A binder for the DUF3224 domain-containing protein from Pseudoclavibacter faced a chemically mixed site: β-strands bearing aromatic and aliphatic side chains, interspersed with glycines and bordered by charged loops. It had to cover the nonpolar surface without leaving buried polar groups unpaired.

The target sequence was: MRAESSFTIEAWDANGRAVGIETAAPLGGAFIVRAISGGDIEGRSEVLFAGAFNEKHGSGTYVAIDAFEGSIAGRTGTLAFWHANTVARGRPAAGGGVLHVVPDSGTGELTGASGTGEIIARGDDHTLVLQIEFDGADDVEIDGEVFAGEVEAGSSKSEA

The starting design, a 64-residue minibinder, was: ELDLDKLTPEEIAQIVIDWAEKNGYYFSPKSPLRLKKKNPGMSNKDFMFMVMGFYTQYGFEPLR

All structures and binding outcomes here were computed, so they are plausible estimates and not measurements. In the starting model, the binder's third helix lay against the strands, with its other helices and loops contacting the surrounding surface. Each candidate was made from the best design so far, called the baseline, and its edits were carried forward only if it improved on that design.

Asn39 to Leu was expected to weaken binding greatly. The asparagine sat in a binder loop with no persistent target contact, yet the variant could not be placed confidently on the target. The contacts did not explain this result.

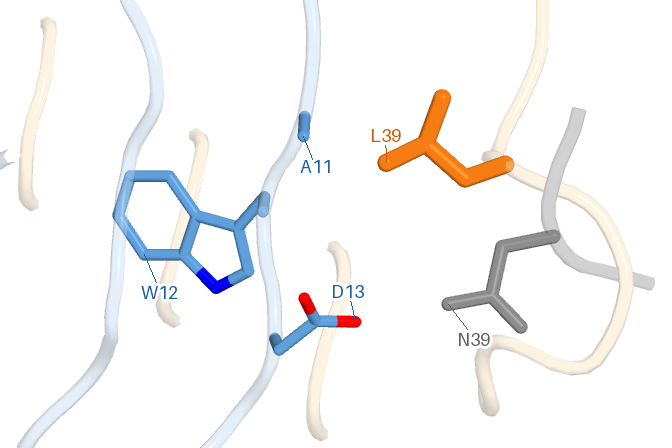
Binder Asn39 to Leu, with the old side chain in gray, the new one in orange, and target Ala11, Trp12 and Asp13 in blue. Only one of the repeated predictions is pictured each time, with dashes for its possible hydrogen bonds; the description keeps to bonds found in a majority of the models.

Predicted binding by the Leu35 to Val variant trailed that of the baseline by a wide margin. Leu35, in the second helix, had rested against target Ile9, and with valine no reliable complex emerged. The shorter, β-branched side chain may have reached Ile9 poorly or strained the helix.

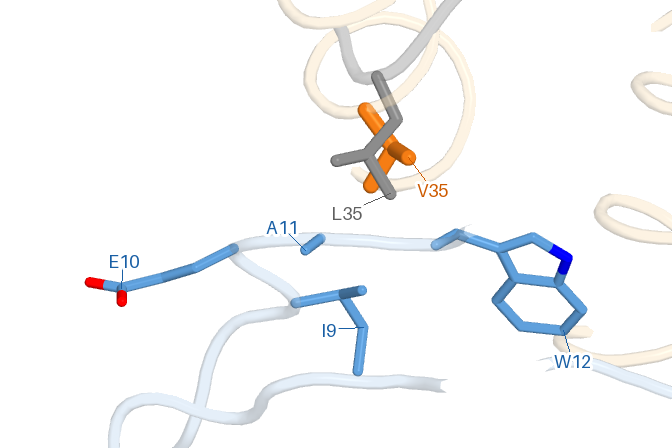
Binder Leu35 to Val, with target Ile9 through Trp12.

Introduced into the second helix, Ser31 to Glu was a predicted improvement for binding. Serine had made no lasting contact, whereas glutamate lay against target Thr8 and Ile9 and hydrogen-bonded to the Ile9 backbone and His126. Its length probably brought a hydrogen-bond acceptor within reach of both. Binder Lys38 also gained a bond to the target Glu10 backbone, and this candidate became the baseline.

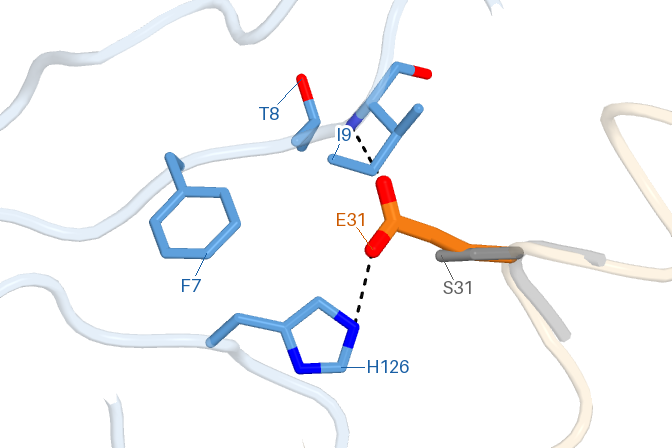
Binder Ser31 to Glu, with target Phe7, Thr8, Ile9 and His126.

Modelled binding after Asn23 to Leu and Tyr25 to Glu was worse than that of the baseline. Position 23, in the first helix, kept its contact with target Gly90 but lost Arg91, and loop position 25 lost target Pro92. Binder Phe60 also parted from target Val87 and Pro92. Thinner packing around this target loop was a likely cause, though the edits' effects could not be separated.

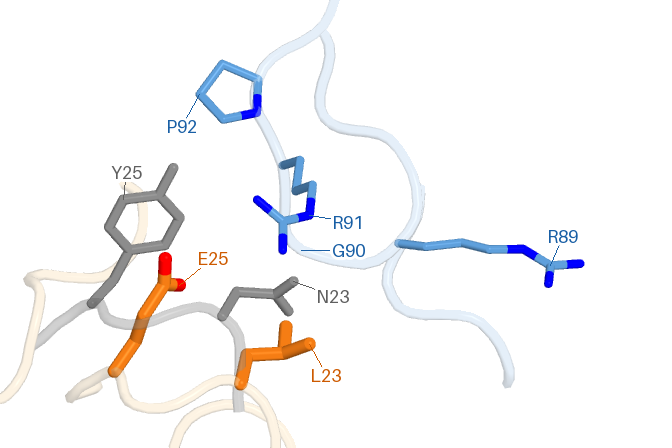
Binder Asn23 to Leu and Tyr25 to Glu, with target Arg89 through Pro92.

Tyr26 to Asn yielded a binder computed to be about equivalent to the baseline, and was not retained. The loop tyrosine had touched target Gly123 and hydrogen-bonded to Asp124. Asparagine kept neither interaction, suggesting that they contributed little.

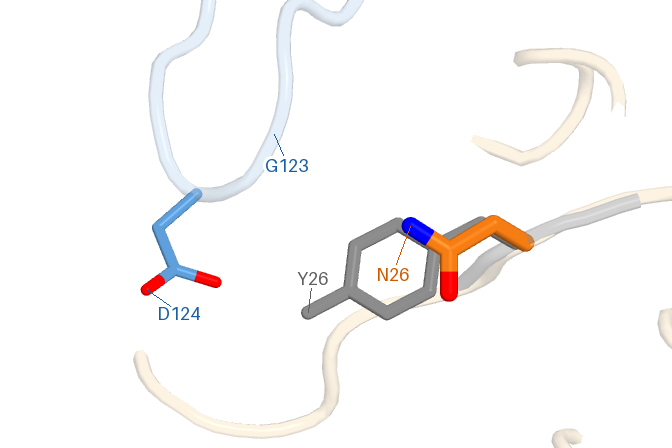
Binder Tyr26 to Asn, with target Gly123 and Asp124.

Asp46 to Tyr and Gln57 to Met, both in the third helix, were together expected to improve binding. Aspartate had contacted only target Ala14, while tyrosine added packing on Trp12 and hydrogen bonds to Trp12 and the Gly29 backbone. Methionine gave up glutamine's hydrogen bond to target Arg34, stayed against target Phe49 and Tyr62, and also reached Trp12. Fuller burial of that tryptophan plausibly helped, although neither edit was tested alone. Both entered the baseline.

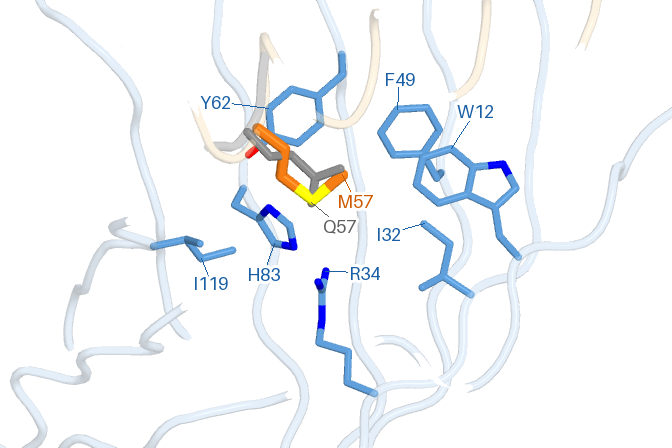
Binder Gln57 to Met, with target residues including Trp12, Arg34, Phe49 and Tyr62.

Predicted binding by the candidate combining Glu31 to Asp and Tyr46 to Asp fell short of the baseline. Asp31 lost the hydrogen bonds to target Ile9 and His126, only grazing the latter. Asp46 lost target Trp12 and Gly29 and scarcely met Ala14. Both side chains appeared too short for the former partners, but their shares of the loss were unknown.

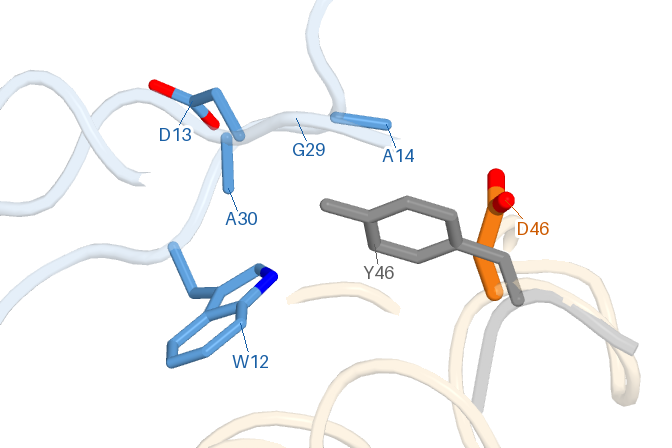
Binder Tyr46 to Asp, with target residues including Trp12, Ala14 and Gly29.

Introduced together, Glu1 to Gln and Phe54 to Arg were a predicted setback for binding. The binder's first residue lost its salt bridge with target Lys56. In the third helix, arginine exchanged phenylalanine's packing against target Ile9 and Trp12 for packing and a hydrogen bond with His126. The new interaction apparently did not offset the combined losses.

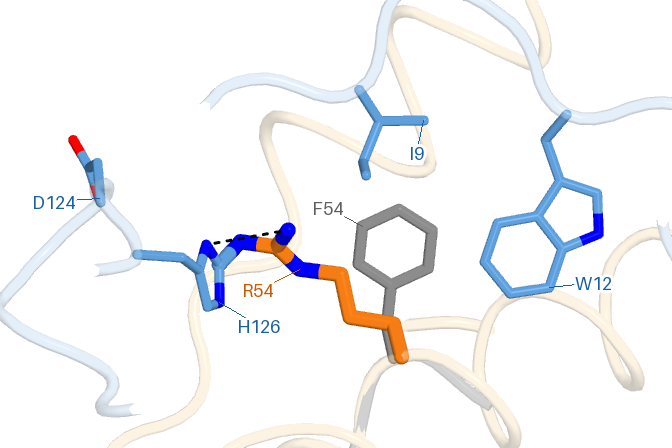
Binder Phe54 to Arg, with target Ile9, Trp12, Asp124 and His126.

Computed binding after Glu1 to Met and Phe49 to Met was far worse than that of the baseline, with no dependable bound arrangement. Binder Phe49, in the third helix, had covered target Gly28, Gly29, Phe49, Gly51 and Phe53. Glycines leave a flat surface that suits an aromatic ring, which methionine may have covered poorly. However, the charge that paired with target Lys56 was removed at the same time.

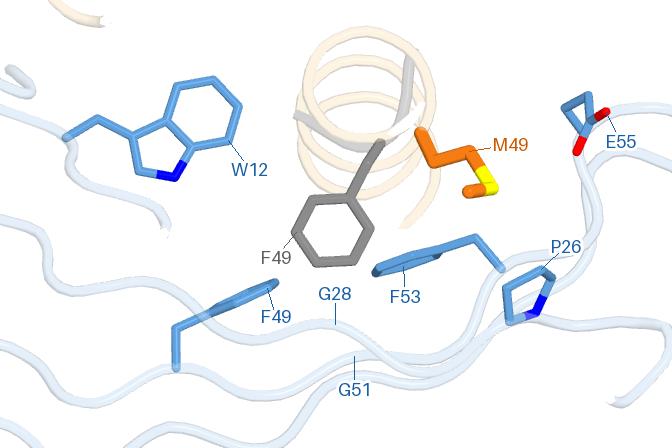
Binder Phe49 to Met, with target residues including Gly28, Phe49, Gly51 and Phe53.

Glu1 to Arg yielded a binder predicted to match the baseline, which stayed in place. The salt bridge to target Lys56 vanished, and arginine found no stable partner. This terminal pairing therefore seemed dispensable, pointing to the edits at binder Phe54 and Phe49 as the likelier causes of the two preceding losses.

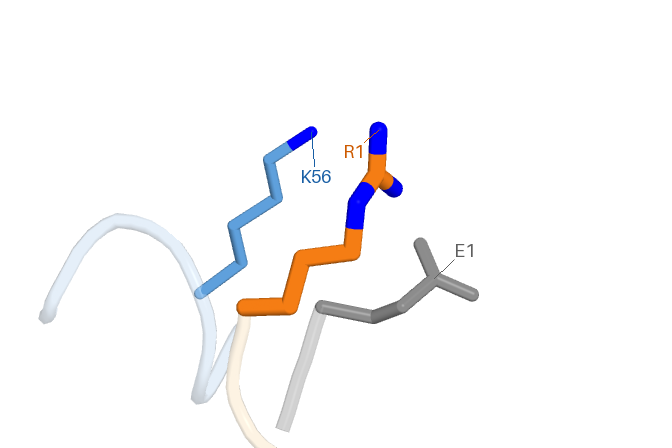
Binder Glu1 to Arg, with target Lys56.

Glu31 to Met was expected to weaken binding. Methionine lay against target Thr8 and Ile9 but lacked glutamate's hydrogen bonds to the Ile9 backbone and His126. Binder Arg34 also lost its bond to that backbone. Position 31 thus seemed to need polarity as well as reach.

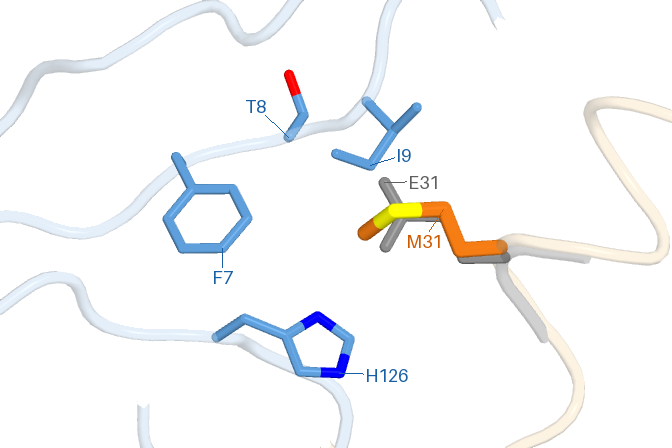
Binder Glu31 to Met, with target Phe7, Thr8, Ile9 and His126.

Modelled binding by the Asn23 to Asp variant trailed that of the baseline. Aspartate formed a salt bridge with target Arg91, but lost the contact with Gly90 and the hydrogen bond to the Arg89 backbone. An amide can donate a hydrogen bond to a backbone carbonyl and a carboxylate cannot, which may have outweighed the new charge pair.

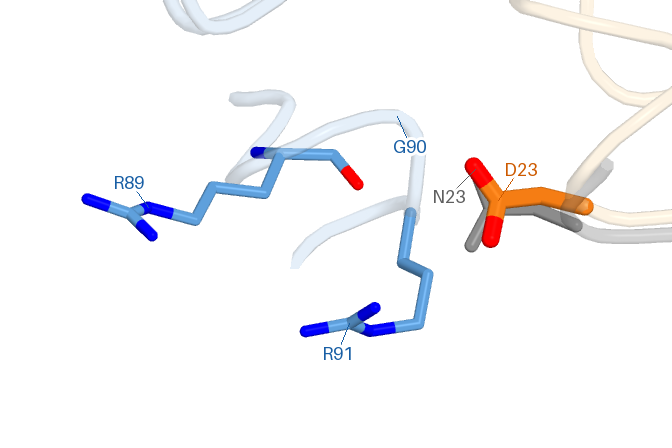
Binder Asn23 to Asp, with target Arg89, Gly90 and Arg91.

Introduced into the second helix, Lys30 to Phe and Leu35 to Arg were a large predicted setback, leaving the binder's placement uncertain. Lys30 had formed a salt bridge with target Asp124, and Leu35 had packed against Ile9. Either loss could have mattered, though the earlier valine candidate had already suggested that position 35 was sensitive.

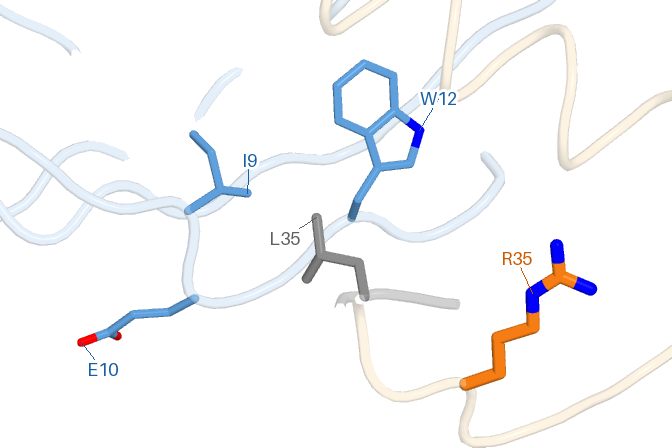
Binder Leu35 to Arg, overlaid on the earlier design's pose, with target Ile9, Glu10 and Trp12.

Predicted binding after Met52 to Lys was far worse than that of the baseline. This third-helix methionine had lain against target Phe53 and Gly58, and the variant gave no convincing complex. Lysine has similar reach, but burying its charge at a nonpolar contact was probably costly.

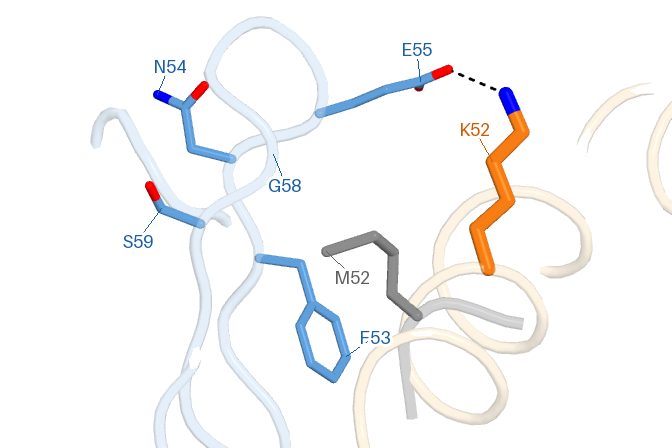
Binder Met52 to Lys, with target residues including Phe53, Glu55 and Gly58.

Tyr58 to Met, applied to the loop after the third helix, yielded a binder predicted to be tighter. Methionine kept the contacts with target Phe7 and His126, exchanged Ile119 for Ile9, and gave up a hydrogen bond to target Arg34. Elsewhere, binder Met52 gained target Asn54 and Glu55, binder Met57 gained target His83, and binder Thr56 lost target Asn85 and Thr86. The flexible side chain may have let the helix settle more favorably. This candidate became the baseline.

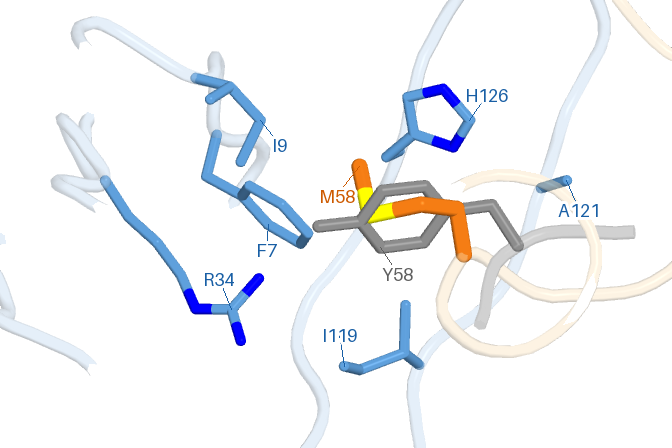
Binder Tyr58 to Met, with target residues including Phe7, Ile9, Ile119 and His126.

Phe54 to Arg, now made alone, was expected to weaken binding severely. Phenylalanine had covered target Ile9 and Trp12, and with arginine no trustworthy binding mode was found. As the earlier paired edit had suggested, a charged group seemed ill suited to this hydrophobic patch.

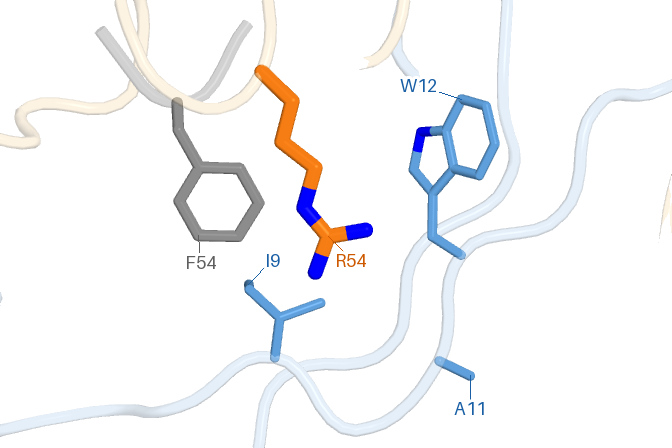
Binder Phe54 to Arg, with target Ile9, Ala11 and Trp12.

Computed binding by the Tyr55 to His variant resembled that of the baseline, and the edit was not kept. The third-helix tyrosine had packed against target Val87 and Gly90 and hydrogen-bonded to the Gly90 backbone, whereas histidine merely brushed both residues. New contacts may have compensated: binder Trp19 met target His57, and binder Lys45 formed a salt bridge with target Glu55.

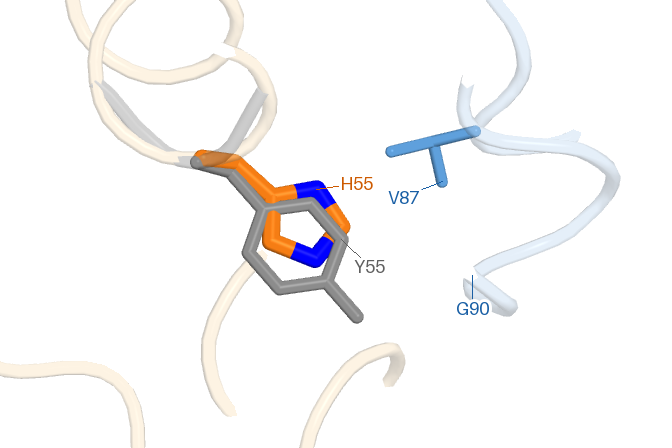
Binder Tyr55 to His, with target Val87 and Gly90.

Introduced into the baseline, Met58 to Phe was a predicted setback for binding. Like the earlier tyrosine, phenylalanine contacted target Phe7, Ile119 and His126 but not Ile9, and binder Met52 lost target Asn54 and Glu55. This suggested that the rigid ring, more than tyrosine's hydroxyl, had been the drawback here.

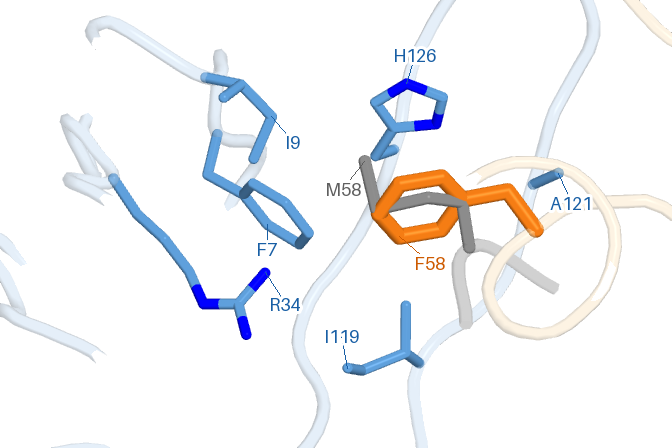
Binder Met58 to Phe, with target residues including Phe7, Ile9, Ile119 and His126.

The best design overall carried Ser31 to Glu, Asp46 to Tyr, Gln57 to Met and Tyr58 to Met. It was predicted to bind far better than the starting design, and its interface was modelled with confidence.

Its sequence was: ELDLDKLTPEEIAQIVIDWAEKNGYYFSPKEPLRLKKKNPGMSNKYFMFMVMGFYTMMGFEPLR

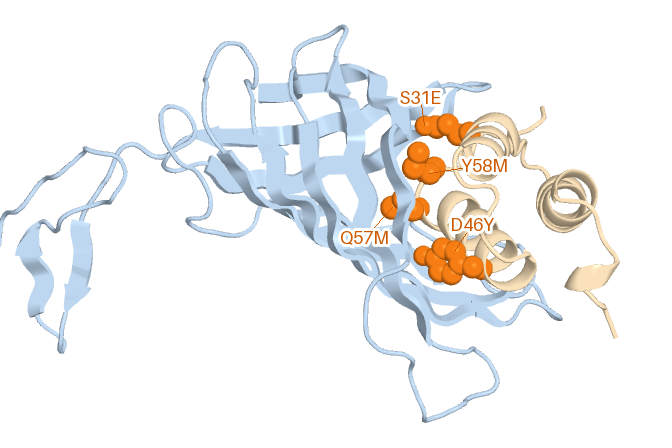
The whole final complex, with the target in pale blue, the binder in pale orange, and side chains differing from the start as orange spheres.

Taken together, the predictions favored a nonpolar core built on the binder's third helix. It comprised an aromatic ring at position 49 over the target's glycine-rich patch, methionine at 52 against target Phe53, and phenylalanine at 54 over target Ile9 and Trp12, supported by binder Leu35 on Ile9. Binder Tyr46 and Met57 were favored as a pair around target Trp12, and flexible methionine was preferred to either ring tried at 58.

At the rim, the predictions favored polar side chains able to hydrogen-bond to the target backbone, namely glutamate at binder position 31 and asparagine at 23. Positions 1, 26 and 55 tolerated the single edits tried. The changes to avoid, by these predictions, were placing charges in the nonpolar core, trimming binder Leu35 or probably Phe49, trading those rim hydrogen bonds for packing or a salt bridge, and replacing binder Asn39 with leucine, even though that asparagine had no persistent partner on the target.